Target, a cold-shock protein from Arcobacteraceae: MSNRYNGTVKWFNNEKGFGFIQLEDGTKDIFVHYREVNNTGYERVSLDENQKVSFLIGNNEKGDFAQDVEKI

Starting binder, a nanobody: ELQLVESGGGLVQAGGSLTVSCAASGSISSMDILGWSRQAPGKERELVAEIFSDGGTYYADTVKGRFTISRDNAKNTLYLQMNSLKPEDTAMYYCAALEIYRRAESYVEYWGQGTQVTVSG

Predicted structure:
Amino acid sequence: MSNRYNGTVKWFNNEKGFGFIQLEDGTKDIFVHYREVNNTGYERVSLDENQKVSFLIGNNEKGDFAQDVEKI
Amino acid sequence: ELQLVESGGGLVQAGGSLTVSCAASGSISSMDILGWSRQAPGKERELVAEIFSDGGTYYADTVKGRFTISRDNAKNTLYLQMNSLKPEDTAMYYCAALEIYRRAESYVEYWGQGTQVTVSG
């Protein structure tokens, strides 16, 4: 079972398809790209400011990013 | 400041093929999103295709199966191969690059000046 985190969308630019999620403990913000949000087959999935979400955290050369983001 | 210059546009008959290129003045390997958009006279600019830093791609429904986006990081060049062209593909085609600064939670977006593609017939 992967370790899921909770957070709140800080901002998300719907036209550009990315934004940031604030962890519920407030310690940092996590980058999110629309490709990780509820992949429903629609063109671009949007998130709204203050939307509560759950997600996994991955990392790459550019830093941490949210994976498998679900609205809660 | 990254500069983008498109080339390769021109007149082509319906059913034909054309490749447009976008030369960057610096490295594109650090860009999070590279893409092509187009604008026909009197219409809104629309997204055509994107390629992401992990190699994933996105295509608008109107071009899926006909267009292919690719890049050559060594040459700092983005490509759009357009096959089975239709008169409806006539537009100014723009190259764009987007670099995300995760620590600053900000981004910079760069646009070219465009290259005209005209499909007759």

The target site combines strand aromatics (W11, F18, F20, F31), nearby H33 and Y34, and charged residues including K10, K16, D29, R35, R44 and K62. Names like these always denote target residues; binder residues go by position, numbered sequentially rather than by an antibody scheme. All structures and binding effects are computed and would need experimental testing. Each design modifies the best so far, the incumbent.

Binder position 30, in CDR1, hydrogen-bonds through its backbone to K62. Would you classify binding after S to G there as increased, decreased or unchanged?

Prediction: About unchanged, so the starting design stays. Glycine only grazes K62, while position 58 gains contact with R44. The serine seems dispensable.

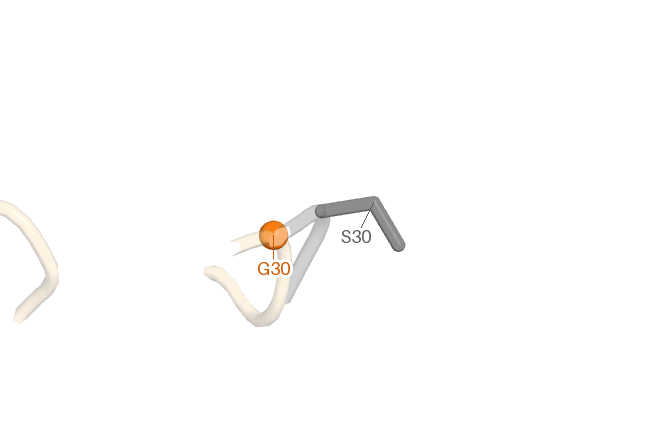
S to G at position 30, old side chain gray and new orange; target residues, blue elsewhere, are too distant to draw. Each close-up shows one of several predicted models, with close polar atoms joined by dashes; the text follows the consensus of the predictions, so the two can differ.

CDR2 position 54 pairs with R35. In CDR3, 98 and 107 contact K16 and F18, and 105 pairs with K10. Can I order D to A at 54, L to E at 98, E to Y at 105 and Y to L at 107 without losing binding?

Prediction: No, binding likely drops sharply. No reliable pose emerges. Losing salt bridges may contribute, but no change is isolated.

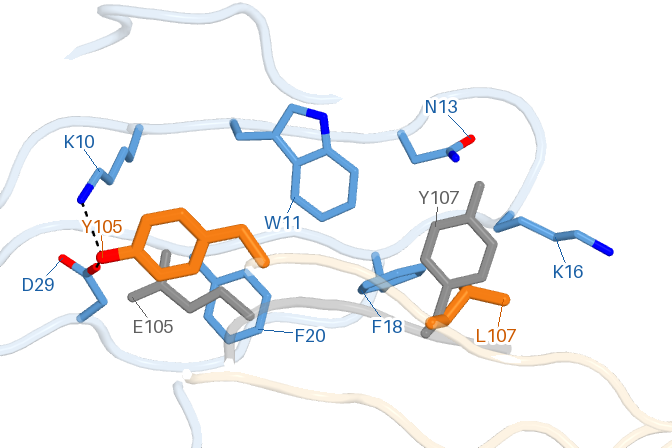
E to Y at 105 and Y to L at 107, with target K10, K16, F18 and F20.

CDR2 positions 50, 52 and 58 contact R44, Y34 and E43 respectively; CDR3 position 100 rests on F18 and F31. With E to Y at 50, F to W at 52, Y to N at 58 and I to K at 100, would binding remain the same?

Prediction: No, it should decrease greatly. The pose is uncertain; placing charge against phenylalanines is one plausible cost.

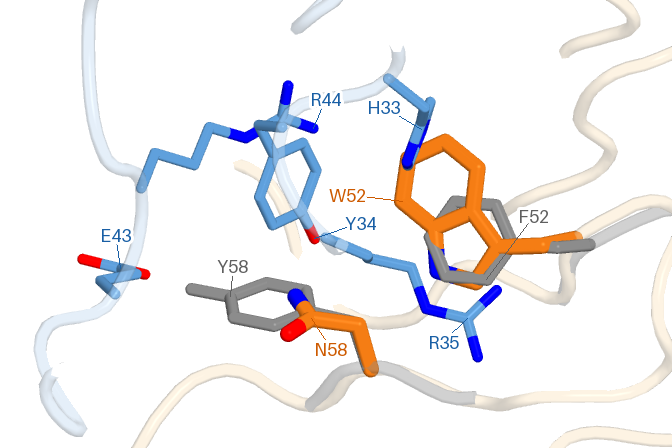
F to W at 52 and Y to N at 58, overlaid on the earlier pose, with target H33, Y34, R35 and E43.

Position 52 lies against H33, Y34 and R35, and CDR3 position 109 pairs with K16. How do F to V at 52 and E to H at 109 change affinity?

Prediction: They probably lower it greatly, leaving no dependable pose. Valine covers less surface and histidine lacks the negative charge; either could matter.

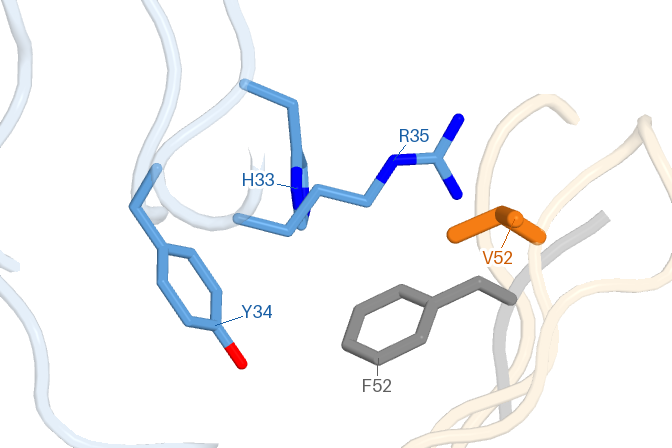
F to V at 52, with target H33, Y34 and R35.

Position 50 pairs with R44, and CDR3 position 102 contacts F20, F31, K62 and the D64 backbone. After E to D at 50 and R to L at 102, does binding go down?

Prediction: Yes, a steep fall is expected. The pose is unresolved, though the shorter side chains may miss their partners.

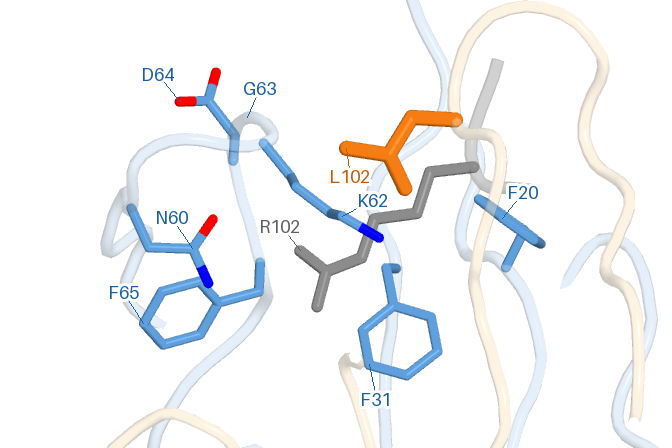
R to L at 102, with target F20, F31, K62 and D64.

CDR1 position 32 forms a salt bridge with K62. How would you classify the effect of D to K there?

Prediction: Greatly decreased binding, with no trustworthy pose. Lysine facing lysine presumably turns attraction into repulsion.

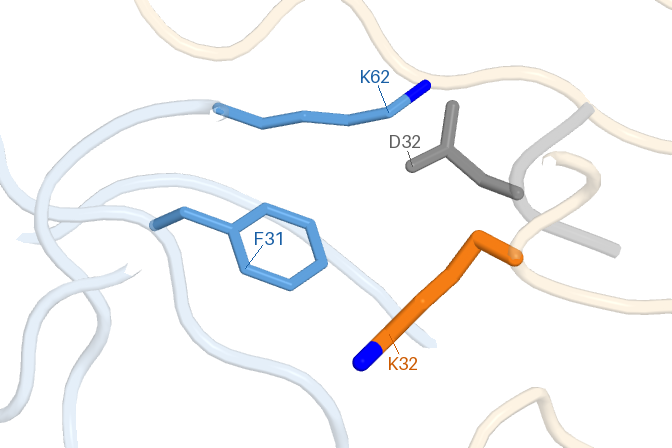
D to K at 32, with target F31 and K62.

Position 30 meets K62, while 107 hydrogen-bonds to N13 and rests on K16 and F18. Can I order S to T at 30 and Y to R at 107 without losing binding?

Prediction: No, binding likely drops sharply. The placement is uncertain, but arginine may repel K16.

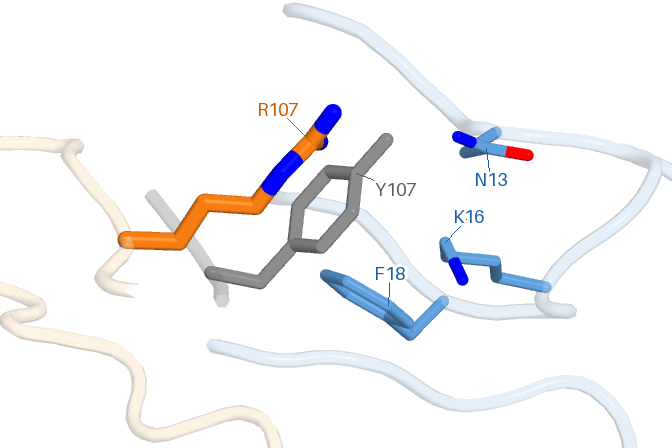
Y to R at 107, with target N13, K16 and F18.

CDR1 position 33 brushes K16 and H33; 107 contacts N13, K16 and F18. If I to T at 33 and Y to H at 107 were the only differences, would binding remain the same?

Prediction: Yes, it should stay roughly level, and the incumbent remains. Threonine makes no lasting contact. Histidine loses the N13 bond but still meets K16 and F18, suggesting that bond is expendable.

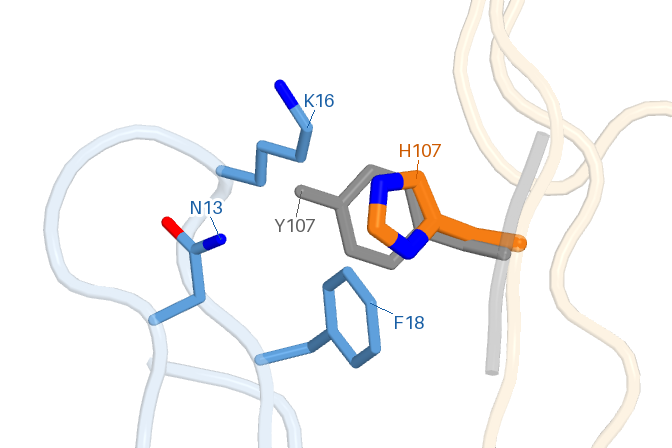
Y to H at 107, with target N13, K16 and F18.

CDR3 position 99 has no stable contact; 105 pairs with K10 and lies against F20 and D29. How do E to F at 99 and E to Q at 105 change affinity?

Prediction: They probably raise it, and both enter the incumbent. Phenylalanine grazes K62, while glutamine hydrogen-bonds to K10, W11 and D29. A neutral amide can donate and accept hydrogen bonds and plausibly relieves repulsion from D29, though either change may contribute.

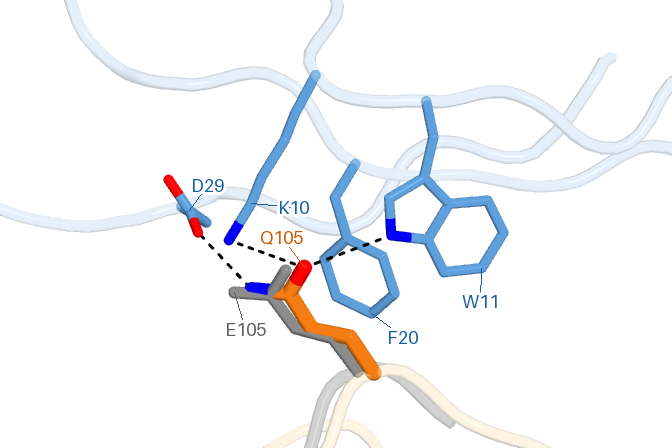
E to Q at 105, with target K10, W11, F20 and D29.

Position 102 lies against F20, F31 and the like-charged K62. After R to P there, does binding go down?

Prediction: Yes, a large drop is expected. Proline touches only K62, and 105 loses its packing against W11. Reduced aromatic contact may be costly in this sequence context.

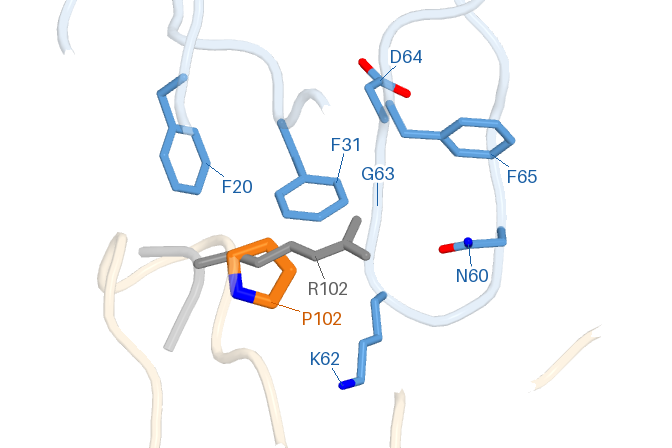
R to P at 102, with target F20, F31 and K62.

Position 100 covers F18 and F31, its backbone bonding to K62. How would you classify the effect of I to N there?

Prediction: Greatly decreased binding, without a reliable pose. A polar amide probably suits this hydrophobic patch poorly.

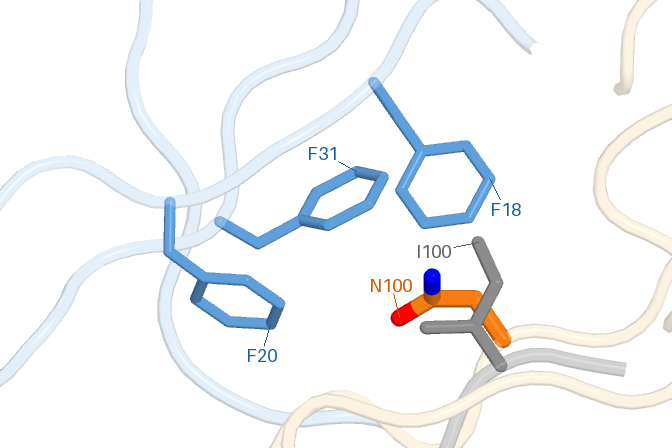
I to N at 100, with target F18, F20 and F31.

Positions 33 and 99 only brush the target, 102 contacts F20, F31 and K62, and neighboring 103 has no steady partner. Can I order I to V at 33, F to E at 99, R to I at 102 and R to P at 103 without losing binding?

Prediction: No, binding likely drops. Isoleucine keeps arginine's packing partners, while 98 loses K16. The contacts reveal no clear cause.

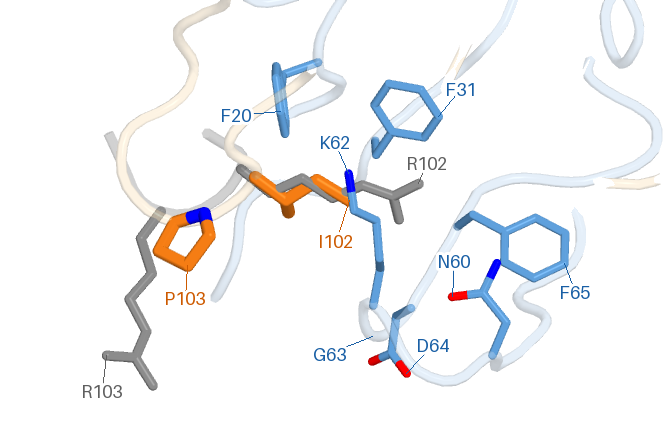
R to I at 102 and R to P at 103, with target F20, F31 and K62.

Position 32 still pairs with K62. If D to A there were the only difference, would binding remain the same?

Prediction: No, it should decrease greatly. Alanine holds no contact, and 105 loses its W11 hydrogen bond. Since alanine adds no repulsion, the salt bridge itself appears important.

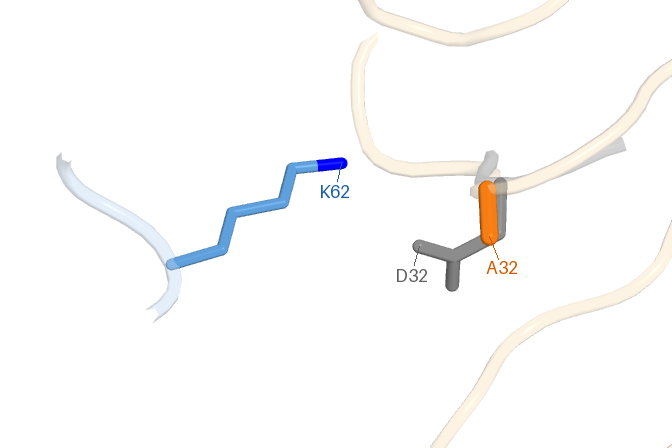
D to A at 32, with target K62.

CDR2 position 56 grazes R35, while 100, 102 and 107 together cover F18, F20 and F31. How do G to K at 56, I to L at 100, R to F at 102 and Y to V at 107 change affinity?

Prediction: They probably lower it greatly, with no settled pose. Lysine may repel R35, or the reshaped hydrophobic surface may fit poorly.

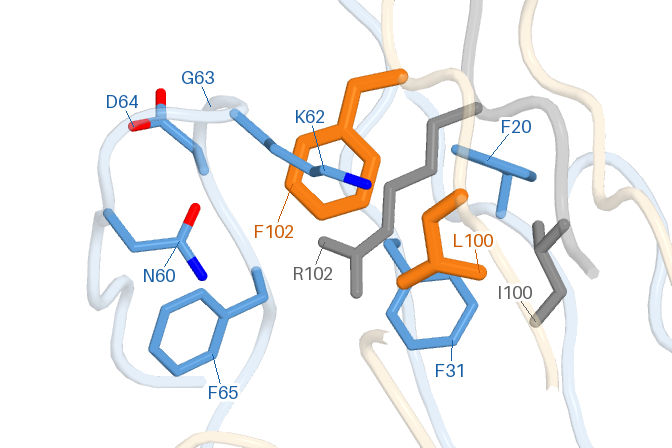
R to F at 102 and I to L at 100, with target F20, F31 and K62.

Positions 30 and 99 brush K62; 100 and 102 share F31. After S to D at 30, F to I at 99, I to V at 100 and R to I at 102, does binding go down?

Prediction: Yes, a decline is expected. Valine preserves the contacts at 100, but 102 loses F20 and 105 loses W11, possibly loosening that edge.

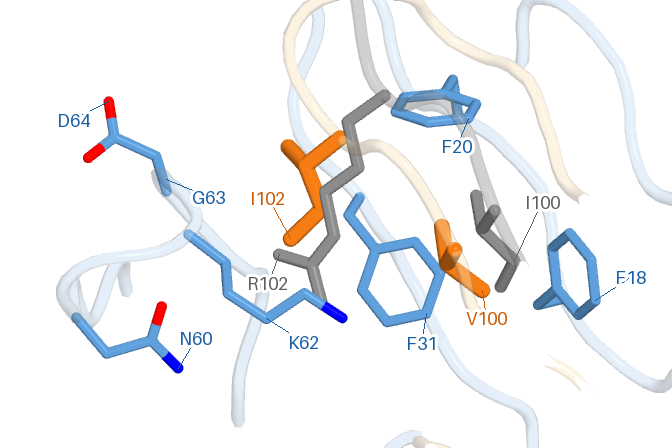
R to I at 102 and I to V at 100, with target F18, F20, F31 and K62.

Position 98 rests on K16 and F18, and 109 pairs with K16. How would you classify L to I at 98 with E to D at 109?

Prediction: Greatly decreased binding. The salt bridge survives, but 98 loses K16 and 105 loses its W11 hydrogen bond. Branching or reach may matter even when chemistry is conserved.

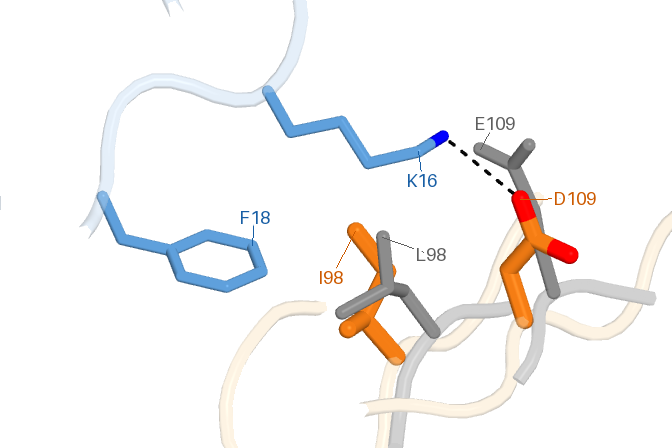
L to I at 98 and E to D at 109, with target K16 and F18.

Position 33 lightly touches K16 and H33. Can I order I to T there alone without losing binding?

Prediction: Yes, binding should improve, and threonine joins the incumbent. It has no steady target partner; 109 gains packing against K16 as 98 loses it. These contacts do not explain the gain.

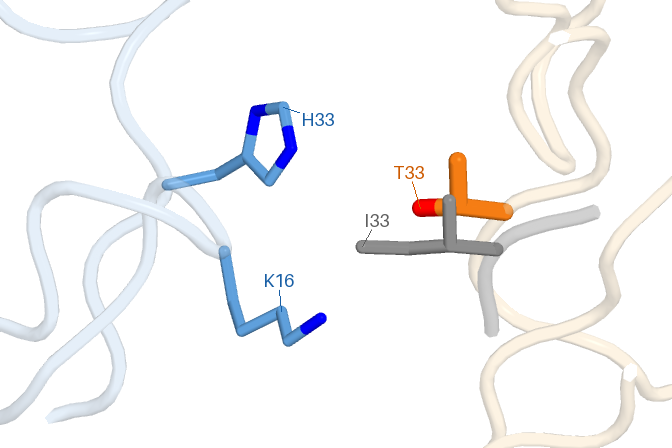
I to T at 33, with target K16 and H33.

Position 30 and CDR3 position 108 lack stable contacts; 102 meets F20, F31 and K62, and 107 meets K16 and F18. With S to G at 30, R to P at 102, Y to D at 107 and V to T at 108, would binding remain the same?

Prediction: No, it should increase, and all four are kept. Aspartate retains both contacts and forms a salt bridge with K16, while 109 and 50 lose their bridges. Proline again touches only K62. The new charge pair may offset proline's earlier cost, but no change is isolated.

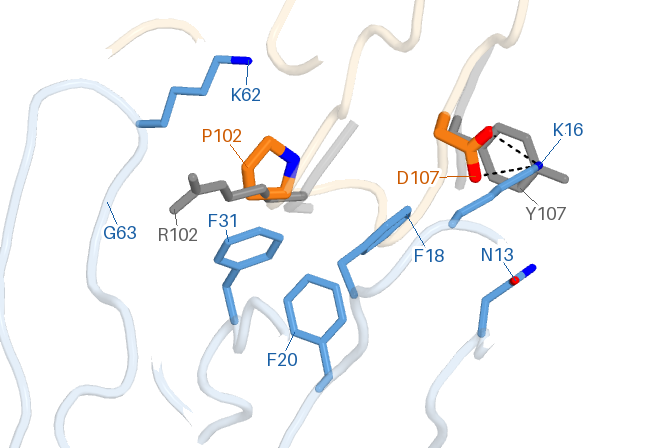
R to P at 102 and Y to D at 107, with target K16, F18, F31 and K62.

Position 52 contacts H33, Y34 and R35, 103 grazes K62, 105 bonds to K10, W11 and D29, and 107 pairs with K16. How do F to D at 52, R to A at 103, Q to R at 105 and D to Y at 107 change affinity?

Prediction: They probably lower it greatly. No credible pose remains; lost aromatic packing and disrupted polar pairing could both contribute.

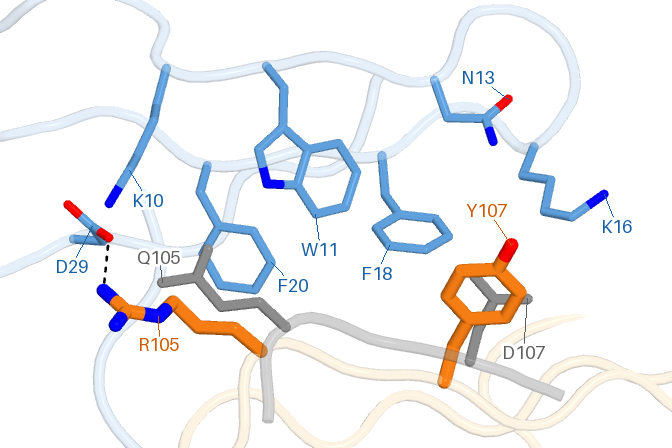
Q to R at 105 and D to Y at 107, with target K10, W11, K16 and D29.

The best design, predicted to bind far better than the start, carries G at 30, T at 33, F at 99, P at 102, Q at 105, D at 107 and T at 108: ELQLVESGGGLVQAGGSLTVSCAASGSISGMDTLGWSRQAPGKERELVAEIFSDGGTYYADTVKGRFTISRDNAKNTLYLQMNSLKPEDTAMYYCAALFIYPRAQSDTEYWGQGTQVTVSG

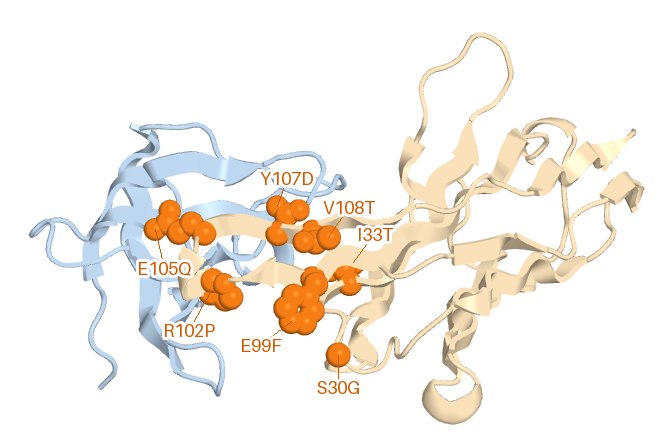
The final complex, target pale blue and binder pale orange, with side chains changed from the start as orange spheres.

The predictions favor a hydrophobic center, with leucine at binder position 98 against K16 and F18, and isoleucine at 100 against F18 and F31. Around it, they favor aspartate at 32 for K62. Support from combined changes extends to phenylalanine at 52 against H33, Y34 and R35, aspartates at 54 and 107 for R35 and K16, and neutral glutamine at 105 between K10 and D29. Threonine at 33 helps without steady contact.

They argue against removing the acid at 32, making 100 polar, or placing positive charges beside the target's lysines. Conservative swaps at 98 and 109 are costly together, and proline at 102 is favored only alongside other changes.